The target was the Activator of Hsp90 ATPase homologue 1/2-like C-terminal domain-containing protein.

Target sequence: MESLFSHLAPDSEPQPEQSGELDPVVCTVVVPSPVAHAFMGFTDHPHLWWPMEDHSVYGAGSHVEFEENLILETADDGRTSIRGTIDDWQPPLSFHASWYLGSTAMWSTELRLAFRAVDGGTEVRLVHDGWEGAEHPAQTRANYAADWPGVLERYVRFMGGASE

Starting nanobody, numbered sequentially along the chain: QWQLVESGGGLVQAGGSLRLSCTASGFTFSDLNLGWYRQTAGNEREWVAFIINVGYTNYADSVKGRFTISRDNAKNTVYLQMNSLKPEDTAVYYCAAAYPPARRRGGERRDYWGQGTPVTVSS

In silico complex, binder last:
Amino acid sequence: MESLFSHLAPDSEPQPEQSGELDPVVCTVVVPSPVAHAFMGFTDHPHLWWPMEDHSVYGAGSHVEFEENLILETADDGRTSIRGTIDDWQPPLSFHASWYLGSTAMWSTELRLAFRAVDGGTEVRLVHDGWEGAEHPAQTRANYAADWPGVLERYVRFMGGASE
Amino acid sequence: QWQLVESGGGLVQAGGSLRLSCTASGFTFSDLNLGWYRQTAGNEREWVAFIINVGYTNYADSVKGRFTISRDNAKNTVYLQMNSLKPEDTAVYYCAAAYPPARRRGGERRDYWGQGTPVTVSS
Repeated sequence: MESLFSHLAPDSEPQPEQSGELDPVVCTVVVPSPVAHAFMGFTDHPHLWWPMEDHSVYGAGSHVEFEENLILETADDGRTSIRGTIDDWQPPLSFHASWYLGSTAMWSTELRLAFRAVDGGTEVRLVHDGWEGAEHPAQTRANYAADWPGVLERYVRFMGGASE
Repeated sequence: QWQLVESGGGLVQAGGSLRLSCTASGFTFSDLNLGWYRQTAGNEREWVAFIINVGYTNYADSVKGRFTISRDNAKNTVYLQMNSLKPEDTAVYYCAAAYPPARRRGGERRDYWGQGTPVTVSS
């Protein structure tokens, strides 16, 4: 058995081929608003819908906002935590961001938002990828796969989707 | 082919200051996110500060107001200015670097680490 002498981790860095095969997280919702309103609701007003009680660094009383090229969480005492940086900005149709994985991490993933007119409103498609940027790619992907639907449900409610 | 080389560590009295430097080679430095971490004996490495490629900075609560991270892209160097040093700041300080995904090519590591520079703060 080689477990006694050679199963010790030789090198902590993953090889690209081994870490690059995780699927993106993809979430799609529809809001009953024109494309420009759906885009503004997502980017201008996240402080009104982001579920700070469950999906924040600082908890209730803090807020998320898009400020300059940053997506920031700000506590009521002025502390900040970066959530993302804008890599591409194409209002009202899309944006791409480098998405940071915690208040202490300089490592990032890739987040893409796309807004498309459909019958009855706007389809909003979120794609989160680049999991090789995470220390634990499979677990980090699994956490976001579990979390994004709840975050987007709050956005849908804010935009009037839950009025039915 | 890449290097991250820390310098500026040493022995200093409580209340004193040190400036750590980390010079990077073998990178496209202006695309890097950069950070400082520290480790005390018997503990896991802890985050101190980072500066991302677009210039946003953040700090651990224990060092806010006392430490300043900065970068000079022309010199491929990131700095940690440490003021009002306390005995609990005693640690080995590590420079770390990572590319955001938009700047990463196939075959690049998730992160890169220097060898560390020891800092001792005496009372």

All structures and outcomes were computed predictions, with nothing measured at the bench.

## Mutant 1: N58->F

Binder N58, in CDR2, hydrogen-bonded to the backbone of target T80. With N58->F, the modelled complex seemed far more loosely bound, and the starting design was kept. No reliable binding pose emerged. The phenyl ring could not supply that hydrogen bond and may also have been too bulky.

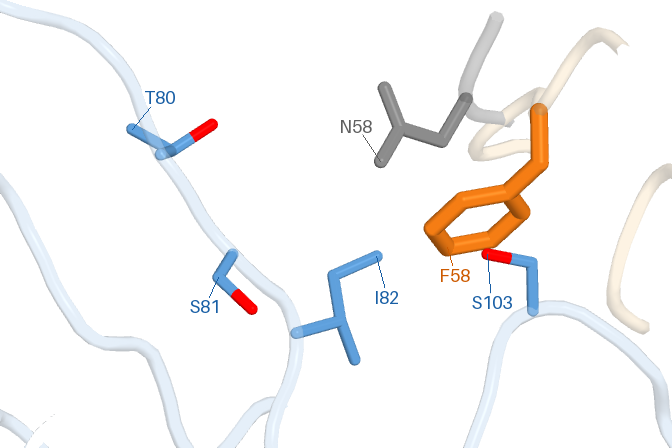
N58->F, with the old side chain in gray, the new in orange, and target T80, S81, I82 and S103 in blue. These views use one predicted model apiece and draw its polar contacts as dashes; the description keeps to bonds found in a majority of the models.

## Mutant 2: I52->L

Binder I52, in CDR2, rested against target Y100. The I52->L variant looked like a better binder in the prediction and became the running best. L52 reached target I82 and M106 as well as Y100, and binder V54 gained contact with target T85. Leucine branches farther from the backbone than isoleucine, which probably suited this hydrophobic patch.

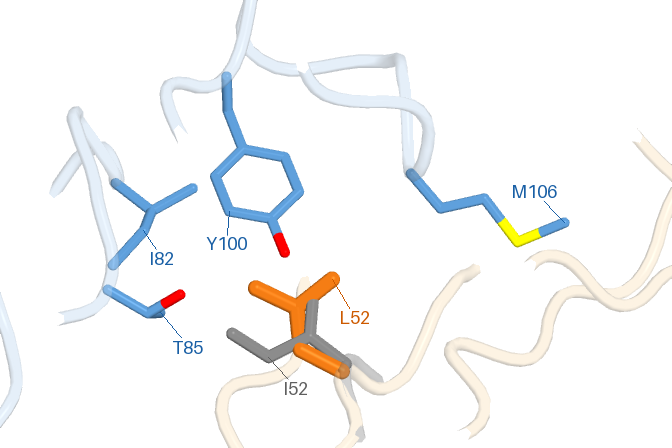
I52->L with target I82, T85, Y100 and M106.

## Mutant 3: P101->G

Binder P101, in CDR3, lay against target S108 and T109. Predicted affinity following P101->G turned out higher, and the mutation was carried forward. The G101 backbone hydrogen-bonded to target S98 and S108. Its neighbours engaged too: the A102 backbone bonded to target S98, R103 formed a salt bridge with target D87, and R104 bonded to the backbone of target S108. Removing the proline ring freed a backbone NH and likely let the loop settle against the target.

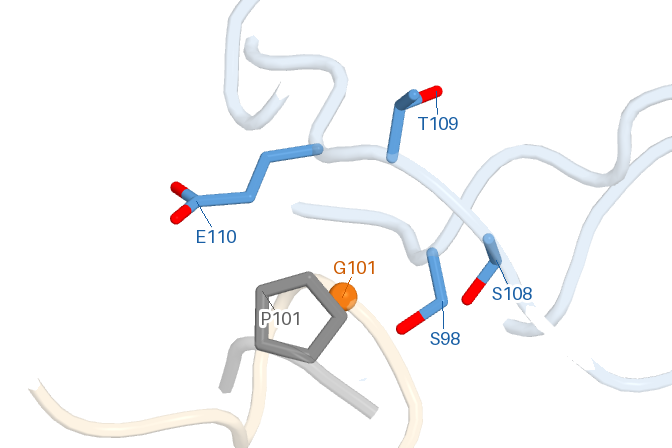
P101->G with target S98, S108, T109 and E110.

## Mutant 4: A97->L

Binder A97, at the base of CDR3, only grazed target M106. The A97->L variant showed much poorer predicted binding and was dropped. The nanobody could not be placed with confidence, perhaps because the loop base had no room for leucine.

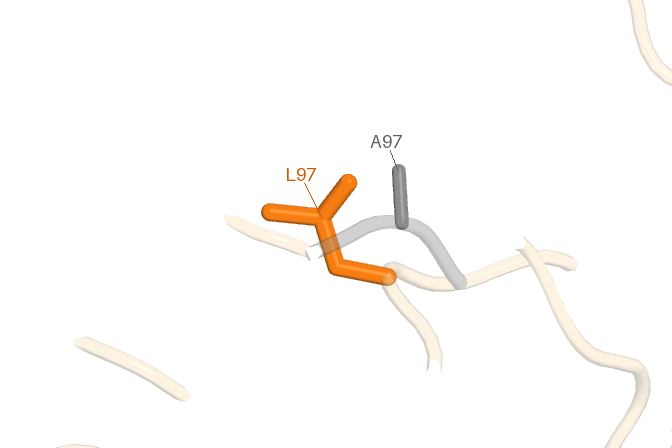
A97->L, with the old binder laid onto the new pose and no target residue close enough to draw.

## Mutant 5: N53->D

Binder N53, in CDR2, made no consistent target contact. The N53->D variant was predicted to form a tighter complex than the running best and replaced it. D53 sat near target D87, a pairing of like charges that would ordinarily repel, so the contacts did not explain the gain.

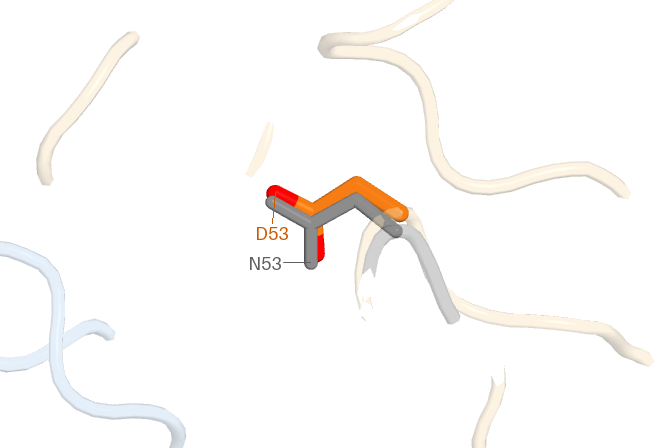
N53->D, with no target residue close enough to draw.

## Mutant 6: R109->P

Binder R109, in CDR3, had no lasting partner on the target. The R109->P variant's computed affinity was roughly maintained, and the running best stayed as it was. P109 also stayed clear of the target, which probably explained the tolerance for such a different residue.

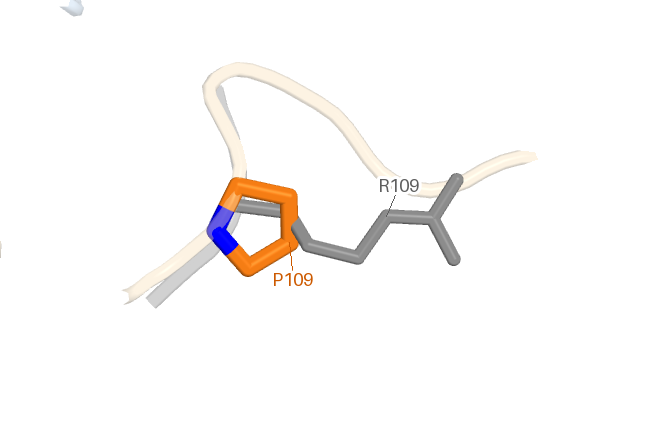
R109->P, with no target residue within drawing range.

## Mutant 7: D111->R

Binder D111, in CDR3, leaned on target W107. With D111->R, the modelled complex seemed more loosely bound, so D111 was retained. R111 touched target W107 and E135 and hydrogen-bonded to the backbones of G133 and A134. Meanwhile, binder R110 gained target E132 but lost W107 and G133. The new arginine may have displaced its neighbour from a more useful position.

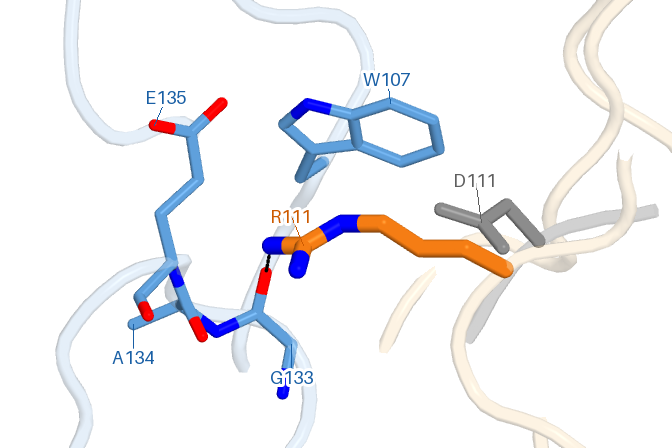
D111->R with target W107, G133, A134 and E135.

## Mutant 8: A102->R

Binder A102, in CDR3, nestled against target D87, H96 and S98, with a backbone hydrogen bond to S98. The A102->R variant looked like a worse binder than the running best in the prediction and was set aside. R102 formed a salt bridge with target D87, but binder R103 lost its own, and the bonds from binder positions 101 and 102 to target S98 disappeared. Farther away, binder F50 gained target I82, and N58 switched its bond from target S103 to T80. Arginine apparently traded one salt bridge for another while disturbing the loop's close fit.

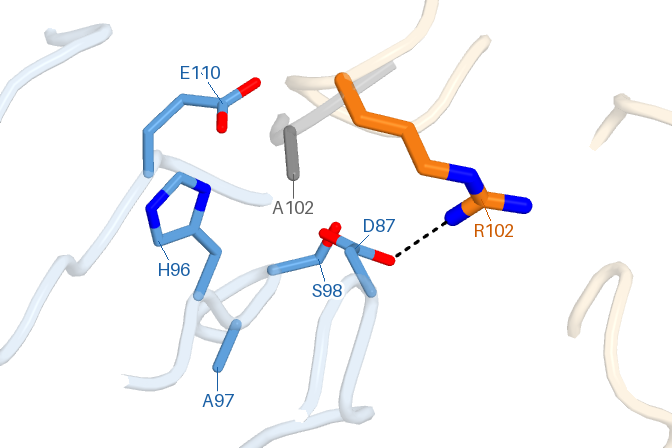
A102->R with target D87, H96, A97, S98 and E110.

## Mutant 9: A97->I

Binder A97 now brushed both M106 and W107 of the target. Predicted affinity following A97->I turned out far lower, and alanine stayed. As with leucine, no dependable pose was found, suggesting that bulk was the problem regardless of branching.

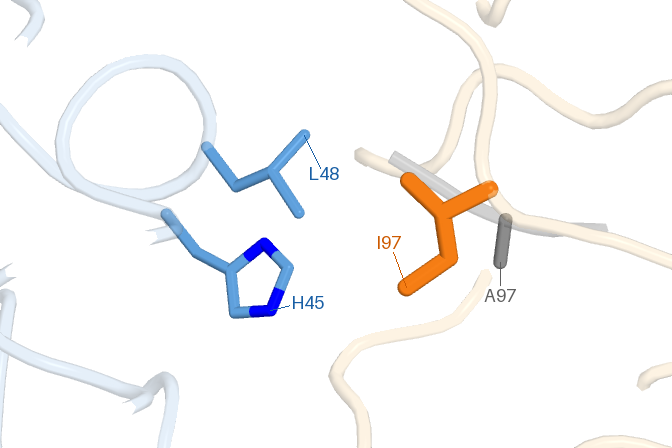
A97->I, with the old binder laid onto the new pose and target H45 and L48 drawn.

## Mutant 10: L34->V

Binder L34, in CDR1, made only glancing contact with target M106. The L34->V variant showed essentially unchanged predicted binding and was not adopted. V34 touched M106 just as lightly, so this side chain probably contributed little to the interface.

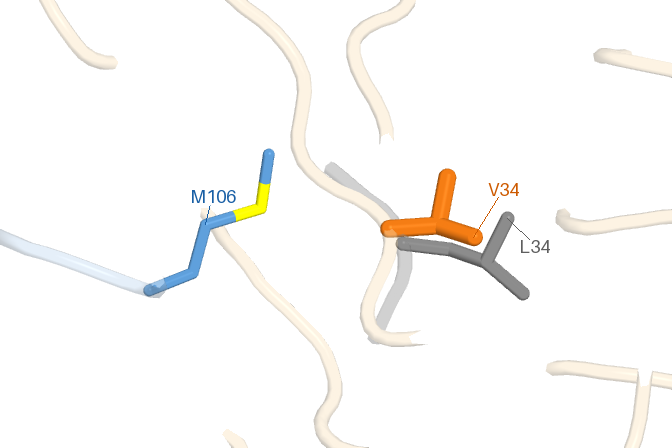
L34->V with target M106.

## Mutant 11: L52->N

In the running best, binder L52 sat against target I82 and Y100. The L52->N variant was predicted to form a much looser complex, so leucine was kept. N52 hydrogen-bonded to Y100 but no longer packed against I82. Binder F50 lost target T104 and gained Y100, binder Y37 met target M106, and binder Y56 bonded to the backbone of target I82. These additions apparently could not replace hydrophobic packing at position 52.

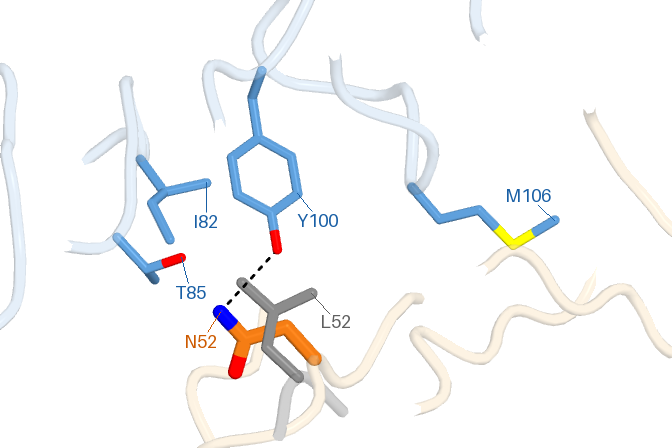
L52->N with target I82, T85, Y100 and M106.

## Mutant 12: N33->M

Binder N33, in CDR1, hydrogen-bonded to target Y100 and the M106 backbone while resting against M106. The N33->M variant's computed affinity decreased sharply, and the mutation was discarded. Its pose was uncertain, probably because methionine could not reproduce the amide's hydrogen bonds.

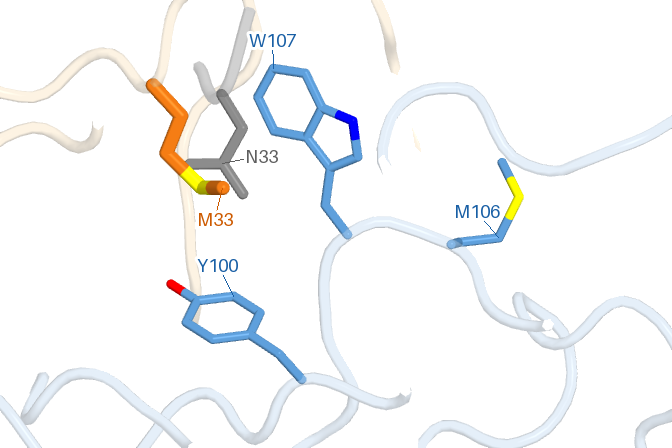
N33->M with target Y100, M106 and W107.

## Mutant 13: N33->L

Binder N33, still bonded to target Y100 and M106, was next changed to leucine. With N33->L, the modelled complex seemed far more loosely bound, and asparagine stayed. Again there was no trustworthy pose. Since leucine is close to asparagine in size and shape, lost polarity was the likelier cause for both substitutions.

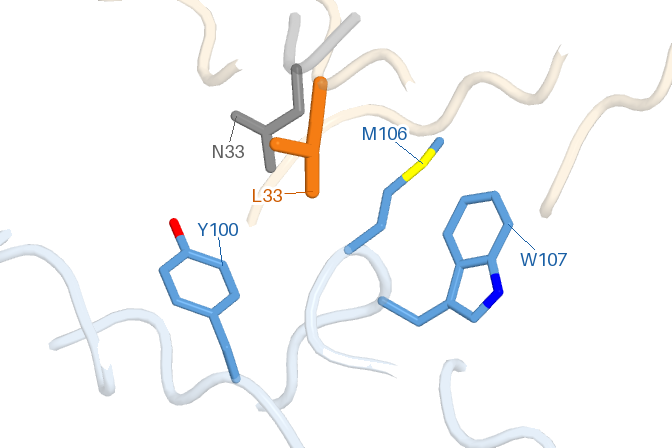
N33->L with target Y100, M106 and W107.

## Mutant 14: R104->N

Binder R104, in CDR3, hydrogen-bonded to the backbones of target S108 and G130. The R104->N variant looked like a worse binder in the prediction and was not kept. N104 held no consistent target contact, and was probably too short to span those sites.

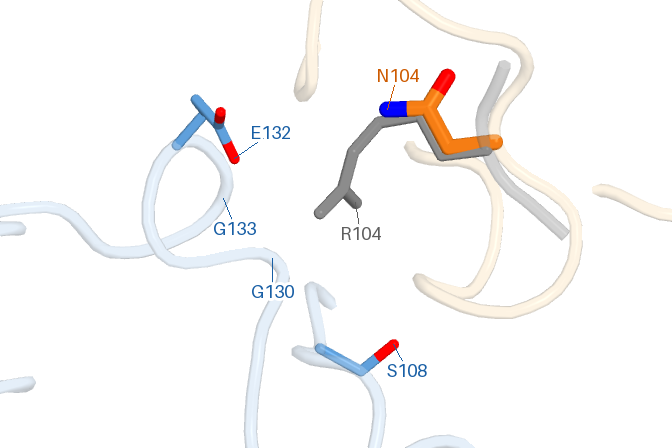
R104->N with target S108, G130, E132 and G133.

## Mutant 15: R110->M

Binder R110, in CDR3, lay against target W107 and G133. Predicted affinity following R110->M turned out far lower, so arginine remained. The mutant had no well-defined pose. A long side chain alone seemed insufficient, and the charged guanidinium may have mattered beside the target's W107 ring and acidic E132 and E135.

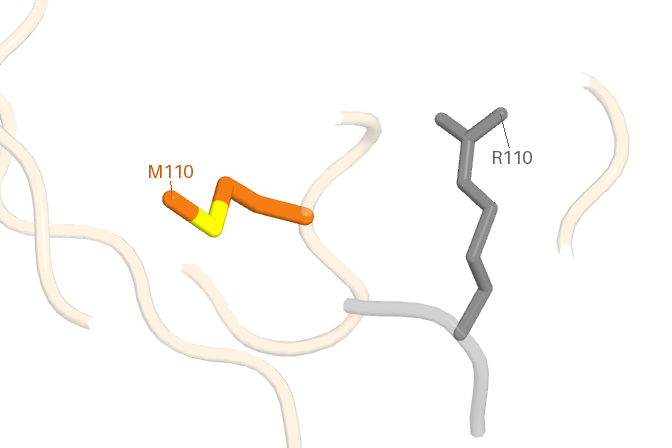
R110->M, with the old binder laid onto the new pose and no target residue close enough to draw.

## Mutant 16: A98->I

Binder A98, in CDR3, sat against target W107. The A98->I variant showed much poorer predicted binding and was dropped. I98 touched both M106 and W107, but the pose shifted, separating binder A102, R104 and D111 from target S98, G130 and W107, respectively. The added bulk likely levered CDR3 out of place.

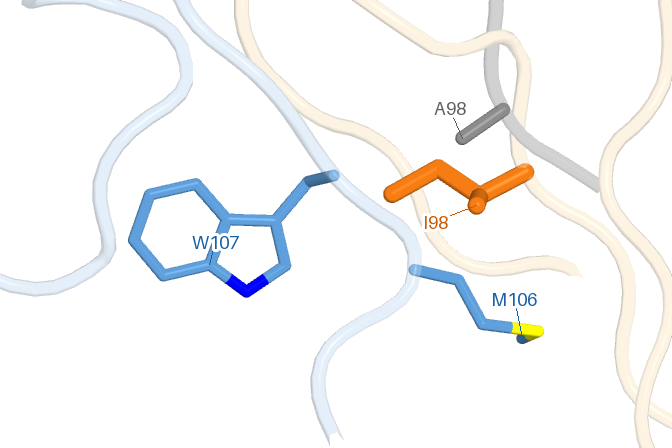
A98->I with target M106 and W107.

## Mutant 17: R104->Q

Binder R104, bridging the backbones of target S108 and G130, was this time changed to glutamine. The R104->Q variant's computed affinity decreased, and the running best stood. Q104 only skimmed target S108, E132 and G133. Like asparagine, it seemed to lack the reach and hydrogen-bond donors of arginine.

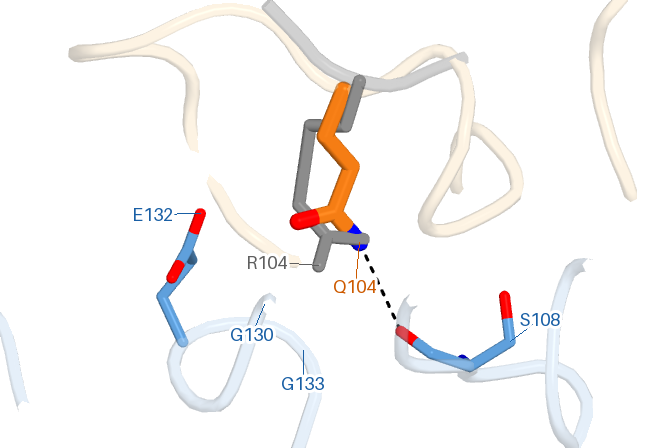
R104->Q with target S108, G130, E132 and G133.

## Overall best design

The overall best carried I52->L, P101->G and N53->D. It had a confidently modelled interface and was predicted to bind far better than the starting nanobody.

Final sequence: QWQLVESGGGLVQAGGSLRLSCTASGFTFSDLNLGWYRQTAGNEREWVAFILDVGYTNYADSVKGRFTISRDNAKNTVYLQMNSLKPEDTAVYYCAAAYPGARRRGGERRDYWGQGTPVTVSS

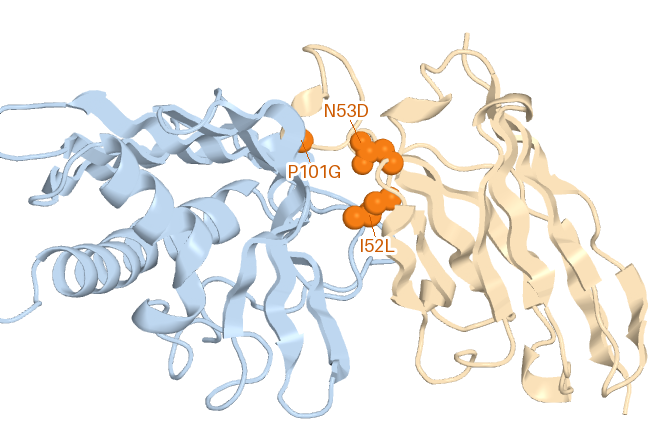
The final complex, with the target in pale blue, the binder in pale orange and side chains that differ from the start as orange spheres.

## What the predictions favored

The modelled interface centred on the target loop from Y100 to S108. Binder Y37, A98, R110, D111 and W113 surrounded target W107, while binder W47 and F50 covered target T104 to M106. Binder Y56 extended the contact to target L72, T80 and I82. These binder aromatics were never mutated, so their importance was inferred from contacts alone.

In CDR1 and CDR2, the predictions favored hydrogen-bonding asparagines at 33 and 58, and a hydrophobic leucine at 52 against target I82 and Y100. Aspartate was preferred at 53 for no evident reason. In CDR3, they favored small residues at 97, 98, 101 and 102, with glycine at 101 bringing the backbone against target S98 and S108. Arginine was preferred at 104, to reach the target backbone, and at 110, beside target W107, while R103 paired with target D87. Binder positions 34 and 109 each tolerated the one substitution tried.

The predictions argued against bulk at binder 97, 98 or 102, hydrophobic replacements at 33, 58 or 110, a polar residue at 52, shorter amides at 104, and arginine at 111. New contacts at a mutated residue tended not to help when its neighbours lost theirs.